A binder to this site on the antibiotic biosynthesis monooxygenase from Hyphomicrobiales has to meet two kinds of chemistry at once. A β-strand and the neighbouring helices present nonpolar side chains, but among them lie charged residues, histidines and backbone groups that need hydrogen-bond partners if they are taken out of water.

Target sequence: MAVTYLIKFNVLQDRRERFLALLEGVLDAMRSEPMFREAMLHQDPASDSRFMLYETWDNHDDVVNVQLHRPYRRAWHEALPALLAEDRDITIWQPLRADRAQPKA

Starting nanobody (VHH): EVQLVESGGGVVQPGGSLRLSCAASGFTFSKKFMYWYRQAAGIERELIAAISNNGFPYYVDSVKGRFTISRDNSENTMYLQMNSLRAEDTGLYYCATSRGNFDLEGKKYWGQGTLVTVSS

The predicted pose of the binder on its target:
Amino acid sequence: MAVTYLIKFNVLQDRRERFLALLEGVLDAMRSEPMFREAMLHQDPASDSRFMLYETWDNHDDVVNVQLHRPYRRAWHEALPALLAEDRDITIWQPLRADRAQPKA
Amino acid sequence: EVQLVESGGGVVQPGGSLRLSCAASGFTFSKKFMYWYRQAAGIERELIAAISNNGFPYYVDSVKGRFTISRDNSENTMYLQMNSLRAEDTGLYYCATSRGNFDLEGKKYWGQGTLVTVSS
């Protein structure tokens, strides 16, 4: 069953560049995962230290059993507690519909 | 101070049911993922179920369809409904929450455990 993780980050002001570098490394690596569908990283327009990421995967069990244990996530998981002002707020959703603008001919 | 207190364990026959509770305090319960682990004699604790802060469940294959995890954020309480119990379900059942990471292997706060014995 497909799932979407909606993740909010509150990053320490002086850790922003390190946070983005590590997160982008994970996003780059995970795009080739067979169960990966999509992700979109957002910044709060009112705060340069707050971010929202949603990511959709084909299977929640794959995330828990496989994706969380990928070696390319290790540096991210180890660094993350020291980069954040508070724990991530993670909620889990079932995607019902996704729409993209059609390419114009 | 983080406290997790399990209750509801007992002795049941195979095919029976039990409902475990985990009362939580000392943290913002509604923002945390919650976990049930079990430990059979001589074996390491194993994850059996998890529930996200907004109620999305996860189960290991051995309990899928038999166990139901749930939470009541207004009561700071997590539950595990265990149906169709088997002898191999015997063990200590612990509730847990993470110390700051979303993953199943990060450091956790633990309860004391509640004993479930399935025997005829």
């Amino acid at each position: 069953m497909a799932v979407t993780y909606l993740i909010k980050f509150n990053v320490l002001q002086d850790r922003r560049e390190r946070f983005l570098a590590l997160l982008e490394g994970v996003l780059d690596a995970m795009r080739s995962e067979p169960m990966f569908r999509e992700a979109m990283l957002h910044q709060d327009p009112a705060s340069d230290s707050r971010f929202m990421l949603y990511e959709t995967w084909d299977n929640h069990d794959d995330v828990v059993n496989v994706q969380l244990h990928r070696p390319y996530r290790r540096a991210w998981h180890e660094a993350l507690p020291a980069l954040l002002a508070e724990d991530r707020d993670i909620t889990i959703w079932q995607p019902l519909r996704a729409d993209r603008a059609q390419p114009k001919a | 101070e983080v406290q997790l207190v399990e209750s509801g364990g007992g002795v049941v026959q195979p095919g029976g049911s039990l409902r475990l509770s985990c009362a939580a305090s000392g943290f913002t319960f509604s923002k945390k993922f919650m976990y049930w682990y079990r430990q059979a004699a001589g074996i390491e604790r194993e994850l059996i179920a998890a529930i996200s802060n907004n109620g999305f469940p996860y189960y290991v294959d051995s309990v899928k369809g038999r166990f139901t995890i749930s939470r009541d954020n207004s009561e700071n309480t997590m539950y595990l409904q265990m149906n169709s119990l088997r002898a191999e379900d015997t063990g200590l059942y612990y509730c847990a929450t993470s110390r700051g990471n979303f993953d199943l292997e990060g450091k956790k706060y633990w309860g004391q455990g509640t004993l479930v014995t399935v025997s005829s």

Every structure and outcome here came from computational prediction, and none from an assay. Residues are numbered sequentially along each chain, not by an antibody scheme. A script chose each substitution and applied it to the current lead, the best design up to that point.

In the starting model, the binder's CDR2 lay along target residues Asp89 to Gln94 and reached the helix bearing His60. Binder Lys32 and Lys64 formed salt bridges with target Asp87 and Asp61, respectively.

## Mutant 1: R99K

Arg99 in the binder's CDR3, which only grazed target Asp87, became lysine. The mutant ranked about the same as the starting design and was not kept. Lysine made the same faint contact, so the two positive side chains seemed interchangeable.

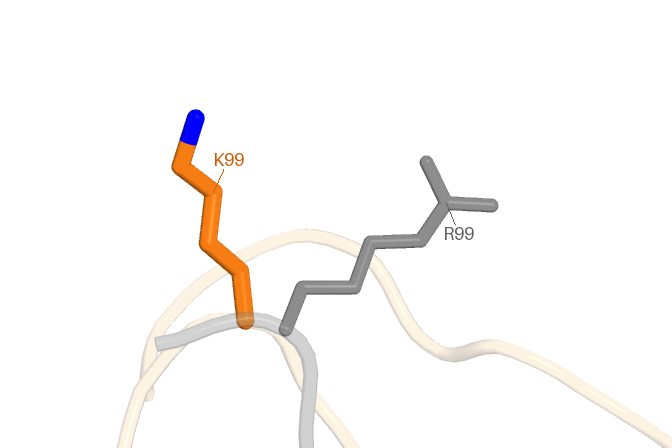
R99K is shown with the old side chain in gray and the new in orange, with no target residue (blue in other close-ups) near enough to draw. In every panel, a dashed line is a polar contact in that particular model; a bond that most other predictions lack is treated as absent in the text.

## Mutant 2: E105V

Valine replaced CDR3 Glu105, which had no consistent contact with the target. This mutant outperformed the starting design in silico and became the current lead. Val105 packed against target Glu78, while the backbone of binder Asn101 gained a hydrogen bond to target Arg88 and binder Phe102 reached target His60. Removing a negative charge near a target glutamate may have let the loop settle closer.

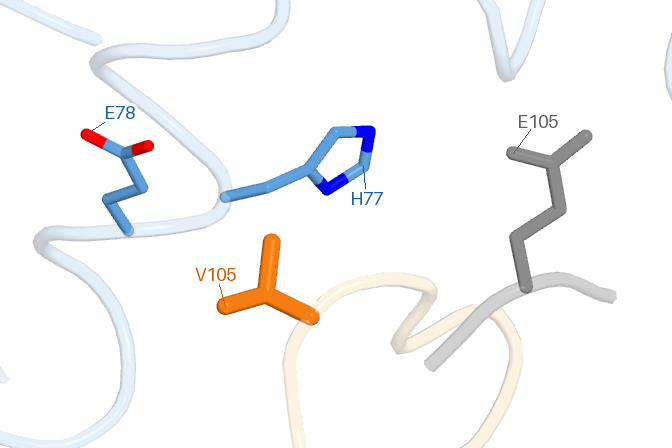
E105V beside target His77 and Glu78, with the old binder laid onto the new pose.

## Mutant 3: F56T

Phe56 in CDR2, resting against target Val3, His60 and Ile92, was changed to threonine. The substitution was predicted to weaken binding greatly. The binder could no longer be placed reliably, so there were no new contacts to read. Threonine was probably too small and polar to span the strand and helix residues that the ring had covered.

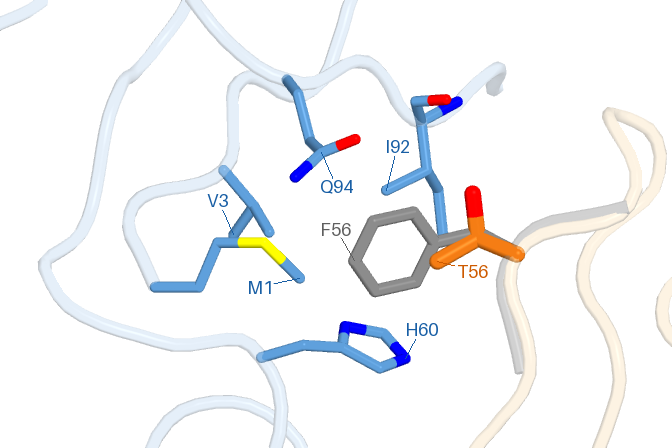
F56T laid onto the earlier design's pose, near target Val3, His60, Ile92 and Gln94.

## Mutant 4: G100S

Serine was introduced at CDR3 Gly100, which had only brushed target Asp87. The mutant ranked better and became the current lead, carrying E105V with it. Ser100 made only light contact with target His77, Leu80, Pro81 and Asp87. However, binder Asn101 gained a backbone hydrogen bond to target Asp87, and binder Phe102 added packing against target Val63 and Val64. Serine is less flexible than glycine and may have steadied the loop in a shape that suited those neighbours.

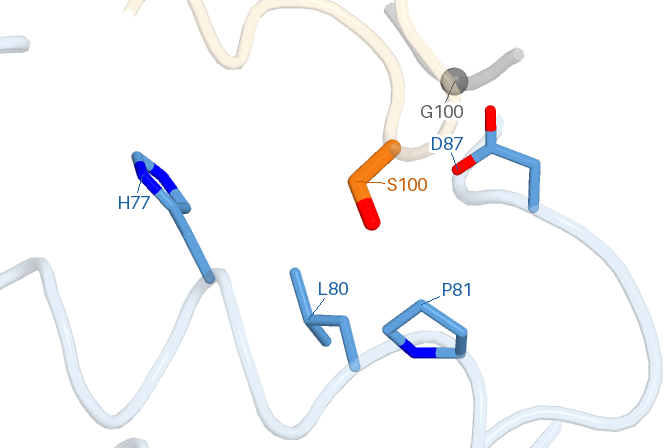
G100S with target His77, Leu80, Pro81 and Asp87.

## Mutant 5: F102Y

This substitution added a hydroxyl to CDR3 Phe102, whose ring sat among target Tyr5, His60, Val63, Val64 and Leu68. It ranked far worse than the current lead. Tyrosine kept target Tyr5 and Leu68 and touched Ile90, but lost the other partners. A largely nonpolar pocket probably could not accommodate the hydroxyl without shifting the ring.

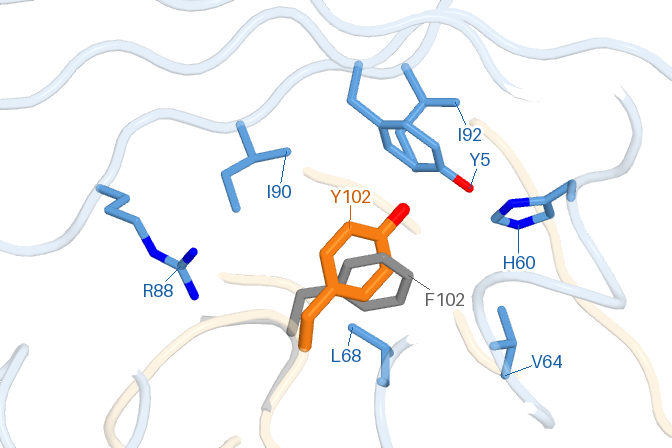
F102Y among target Tyr5, His60, Val64, Leu68 and Ile90.

## Mutant 6: Y58I

Isoleucine replaced CDR2 Tyr58, which lay against target Asp61, Val64 and Asn65 and hydrogen-bonded to that asparagine. In silico, the mutant underperformed by a wide margin. Ile58 touched target His60 and Val64, binder Phe56 and Phe102 each lost some packing, and the binder's own Asp61 came close to target Asp61. The shorter, branched side chain may have tilted the binder, bringing like charges together.

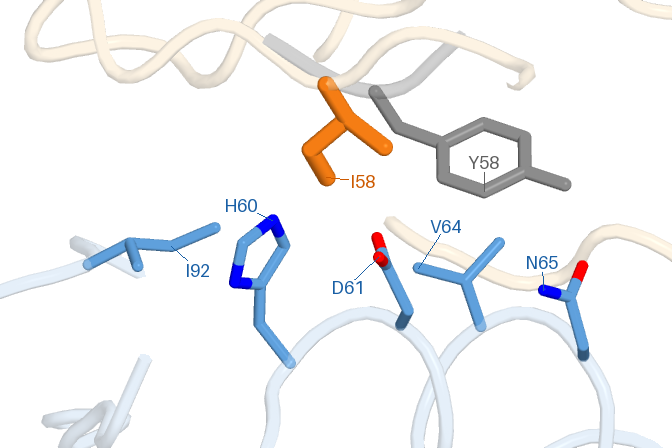
Y58I with target His60, Asp61, Val64 and Asn65.

## Mutant 7: N54E

Asn54 in CDR2, which contacted target Thr91 and hydrogen-bonded to the backbone of target Ile92, became glutamate. Binding was predicted to weaken sharply, and no trustworthy binding pose emerged. Asparagine can donate a hydrogen bond to a backbone carbonyl, whereas the longer, charged glutamate cannot, which may explain the loss.

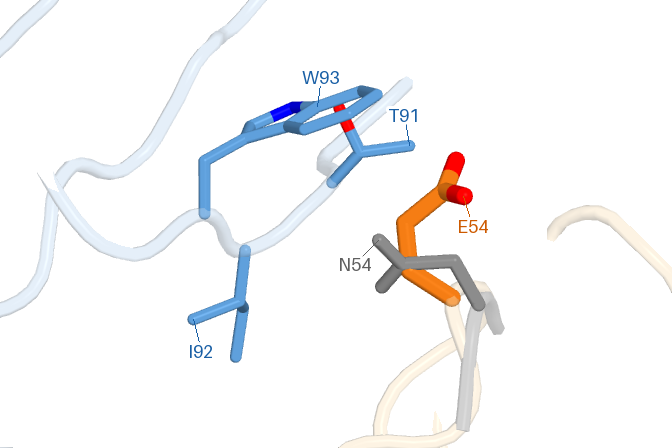
N54E laid onto the earlier design's pose, beside target Thr91, Ile92 and Trp93.

## Mutant 8: P57A

Alanine took the place of CDR2 Pro57, which had only a marginal contact with target His60. The mutant ranked worse. Ala57 made no lasting contact, and the adjacent Tyr58 shifted toward target His60, leaving target Val64 and Asn65 and losing its hydrogen bond. Proline's rigid backbone probably helped to aim the tyrosine.

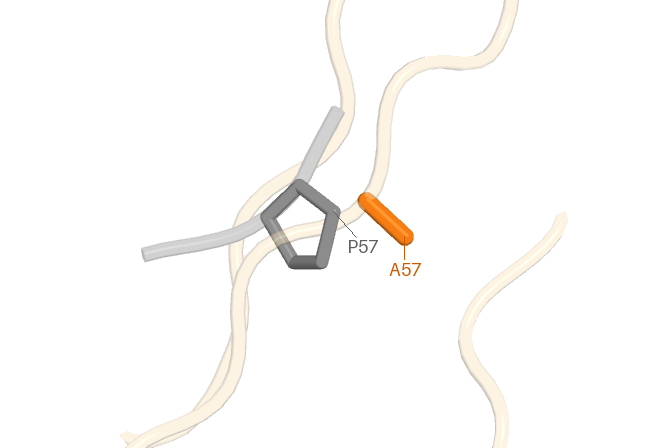
P57A, with no target residue close enough to be drawn.

## Mutant 9: S100D

Ser100 in CDR3, lightly touching target His77, Leu80, Pro81 and Asp87, was changed to aspartate. The result ranked far worse than the current lead. Asp100 did form a salt bridge with target Arg88, but hydrogen bonds disappeared between binder Asn101 and target Asp87, and between binder Asn53 and the backbone of target Ile90. The new charge pair may have pulled the loop out of position, costing more than it supplied.

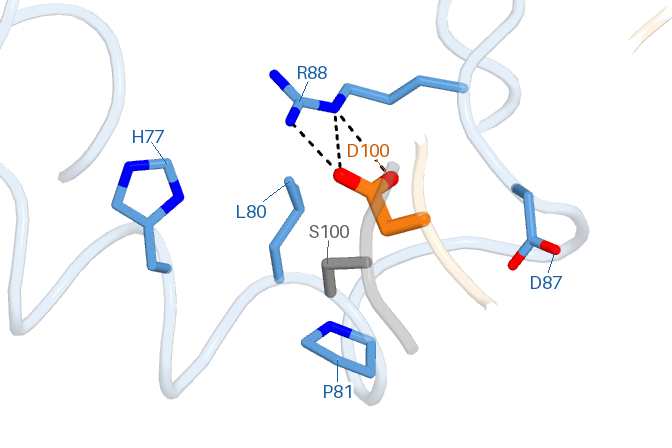
S100D with target His77, Leu80, Pro81, Asp87 and Arg88.

## Mutant 10: L104I

CDR3 Leu104, packed against target Val64 and Leu68, was exchanged for its isomer isoleucine. The ranking was essentially unchanged, and the current lead stayed. Ile104 kept both partners, suggesting that this nonpolar patch tolerated either branching pattern.

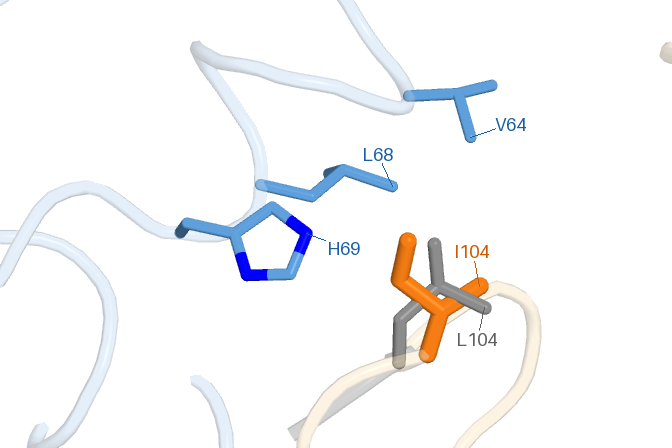
L104I beside target Val64, Leu68 and His69.

## Mutant 11: N101F

Phenylalanine replaced CDR3 Asn101, which hydrogen-bonded through its backbone to target Asp87 and Arg88 and also bonded to the backbone of that arginine. The mutant underperformed in silico. Those bonds gave way to packing against target Tyr5, Leu68 and Ile90, while binder Phe102 lost target Tyr5 and Val63. The new ring appeared to compete with its neighbour for the pocket, in addition to removing a polar anchor.

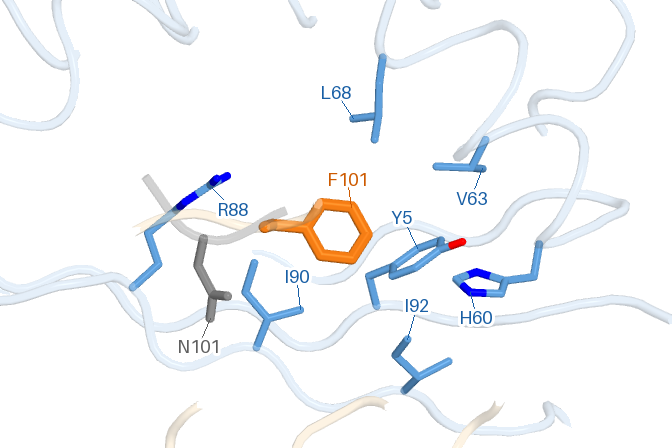
N101F with target residues including Tyr5, Leu68, Arg88 and Ile90.

## Mutant 12: N54R

Arginine was placed at CDR2 Asn54, the partner of target Thr91 and the Ile92 backbone. This mutant ranked far worse, and its position on the target was uncertain. Arginine can donate hydrogen bonds, so donor ability alone could not explain both this result and N54E. More likely, the strand called for a short, neutral side chain.

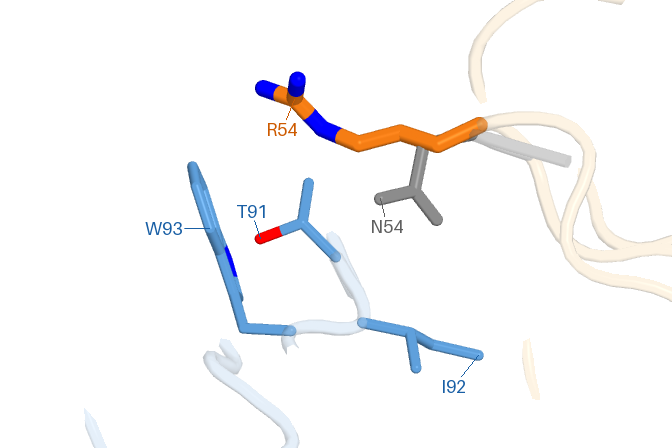
N54R near target Thr91, Ile92 and Trp93.

## Mutant 13: F102D

CDR3 Phe102, enclosed by target Tyr5, His60, Val63, Val64 and Leu68, became aspartate. The prediction was for much weaker binding. Asp102 only skimmed target Arg88 and Ile90, and binder Asn101 lost its bond to target Asp87. A carboxylate is costly to bury and probably stayed out of the pocket, leaving it unfilled.

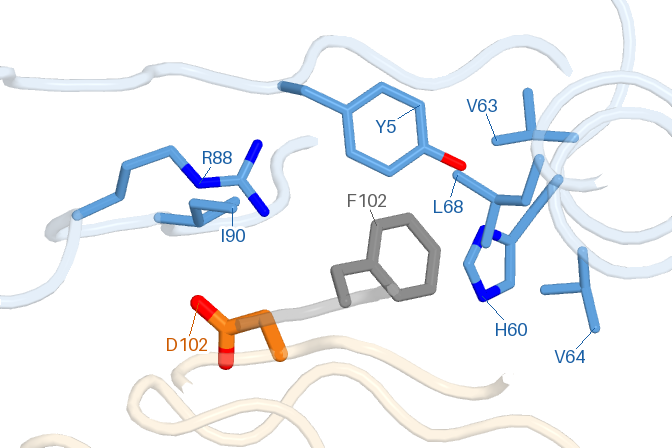
F102D with target Tyr5, His60, Val63, Val64, Leu68, Arg88 and Ile90.

## Mutant 14: N101L

Leucine replaced Asn101, the CDR3 residue hydrogen-bonded to target Asp87 and Arg88. It heavily underperformed the current lead in silico. Leu101 packed against target Ile90 without those bonds, and binder Asp103 lost its packing on target His77, as it had in N101F. Both nonpolar replacements seemed to draw the loop away from its polar partners, so even backbone hydrogen bonds may depend on the side chain.

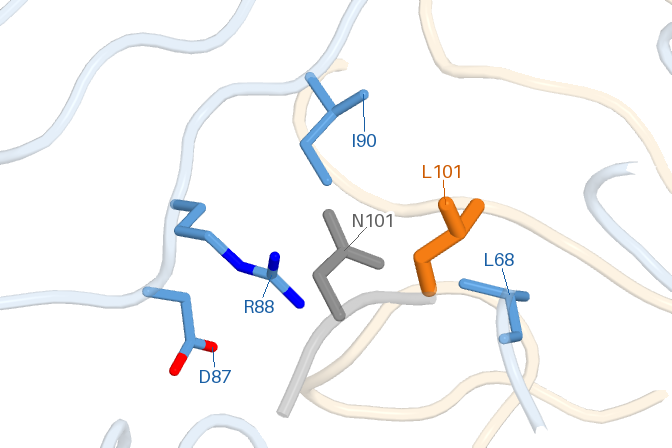
N101L beside target Leu68, Asp87, Arg88 and Ile90.

## Mutant 15: Y58D

Tyr58 in CDR2, lying across target Asp61, Val64 and Asn65, was changed to aspartate. The mutant ranked far worse. Asp58 hydrogen-bonded to target His60 but sat near target Asp61, and binder Phe102 slipped off target Val63 and Val64. Charge repulsion and the missing ring probably outweighed the new bond.

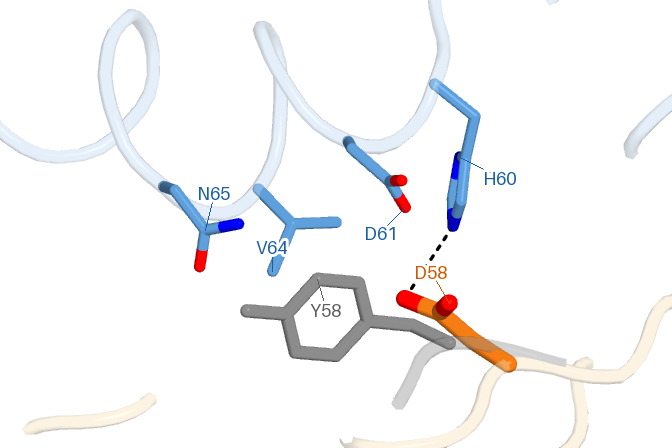
Y58D with target His60, Asp61, Val64 and Asn65.

## Mutant 16: S98D

Aspartate replaced CDR3 Ser98, which had no stable contact with the target. The substitution was predicted to strengthen binding, and it joined E105V and G100S in the current lead. Asp98 made no stable contact either, and binder Arg99 lost its packing against target Pro81. The contacts did not explain the gain.

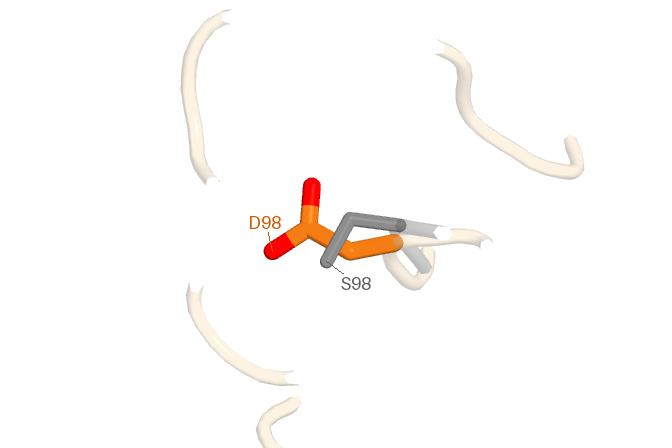
S98D, with no target residue near enough to appear.

## Mutant 17: Y58F

This substitution removed the hydroxyl from CDR2 Tyr58, which hydrogen-bonded to target Asn65 and packed against target Asp61, Val64 and Asn65. The mutant ranked level with the current lead, so tyrosine was retained. Phe58 preserved the packing without the hydrogen bond, and binder Asp103 gained a salt bridge with target Arg74. The ring seemed to matter more than the hydroxyl, although the new bridge could have offset a small loss.

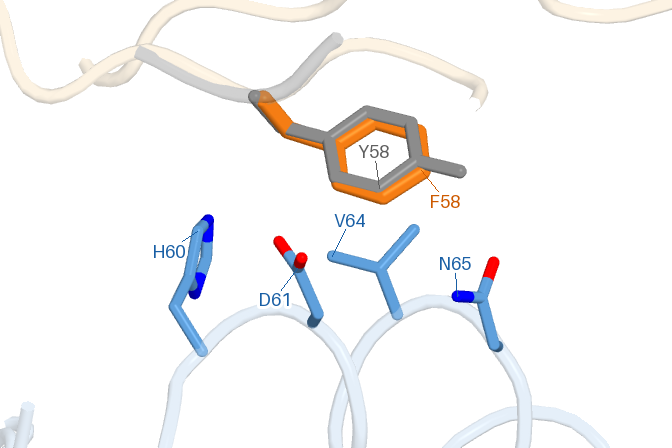
Y58F beside target His60, Asp61, Val64 and Asn65.

## Mutant 18: Y58I

Isoleucine again replaced CDR2 Tyr58 at its contact with target Asp61, Val64 and Asn65, now in a binder carrying S98D. It ranked far worse than the current lead. Ile58 reached only target His60. Binder Asn53 gained a hydrogen bond to target Asp89, but binder Phe102 lost target His60 and Val64, and binder Asp103 lost its bond to target His77. In both backgrounds, a nonpolar side chain apparently could not serve without the reach and flat face of a ring.

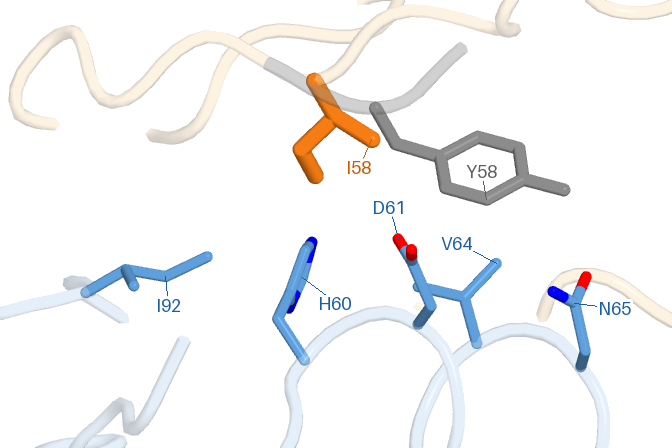
Y58I with target His60, Asp61, Val64, Asn65 and Ile92.

## Mutant 19: F56N

CDR2 Phe56, now covering target Val3, His60, Ile92 and Gln94, became asparagine. The mutant underperformed severely in silico and could not be positioned with confidence. As with threonine, a smaller polar side chain probably failed to replace the ring's broad contact.

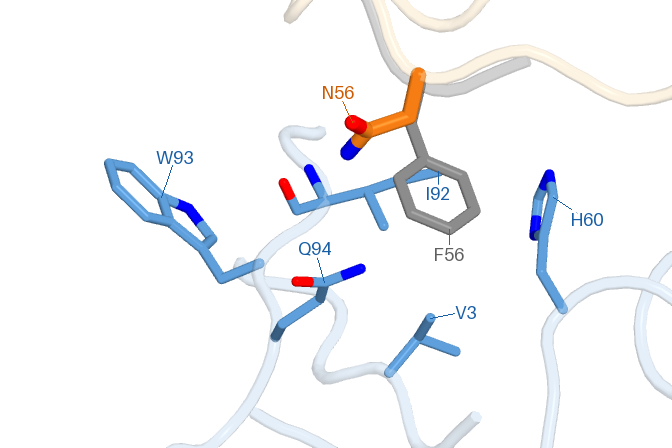
F56N laid onto the earlier design's pose, near target Val3, His60, Ile92 and Gln94.

## The final design

The best design was mutant 16, carrying S98D, G100S and E105V. It ranked far better than the start, and its interface was predicted with confidence.

Final sequence: EVQLVESGGGVVQPGGSLRLSCAASGFTFSKKFMYWYRQAAGIERELIAAISNNGFPYYVDSVKGRFTISRDNSENTMYLQMNSLRAEDTGLYYCATDRSNFDLVGKKYWGQGTLVTVSS

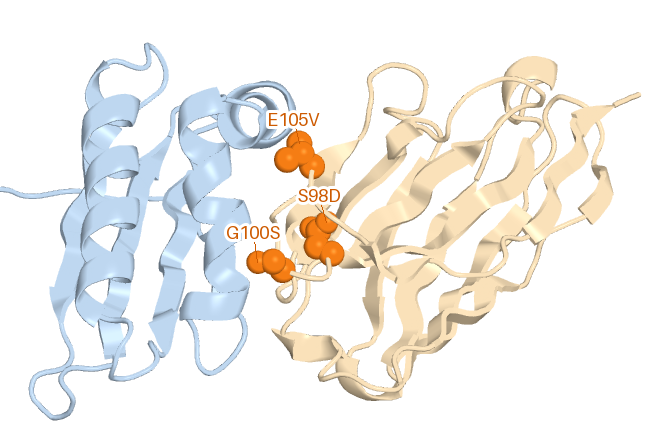
The whole final complex, with the target pale blue, the binder pale orange and the side chains changed by S98D, G100S and E105V as orange spheres.

## What this target wants from a binder

The predictions favored aromatic rings at three binder positions. Phe56 covered target Val3, His60 and Ile92, and either tyrosine or phenylalanine at 58 lay along the target helix at Asp61, Val64 and Asn65. Phe102 filled the pocket around target Tyr5, Val63 and Leu68, where even tyrosine fared poorly.

They also favored short, neutral hydrogen-bonding residues, with binder Asn54 at the backbone of target Ile92 and binder Asn101 at target Asp87 and Arg88. Binder Pro57 appeared to support the shape of CDR2, and position 104 accepted leucine or isoleucine. The salt bridges from binder Lys32 and Lys64, and the packing of binder Phe33 on target Ile90 and Ile92, were present at both start and finish but were never tested.

The gains came at CDR3 positions that had made little or no contact: aspartate at 98, serine at 100 and valine at 105. Val105 lay against target His69 in the final model instead of Glu78, so its benefit may not have depended on one partner.

The predictions argued against shrinking the aromatic residues, against long charged side chains at 54, against nonpolar ones at 101, and against aspartate at 58, 100 or 102. A new salt bridge or hydrogen bond did not improve the ranking when established contacts were lost along with it.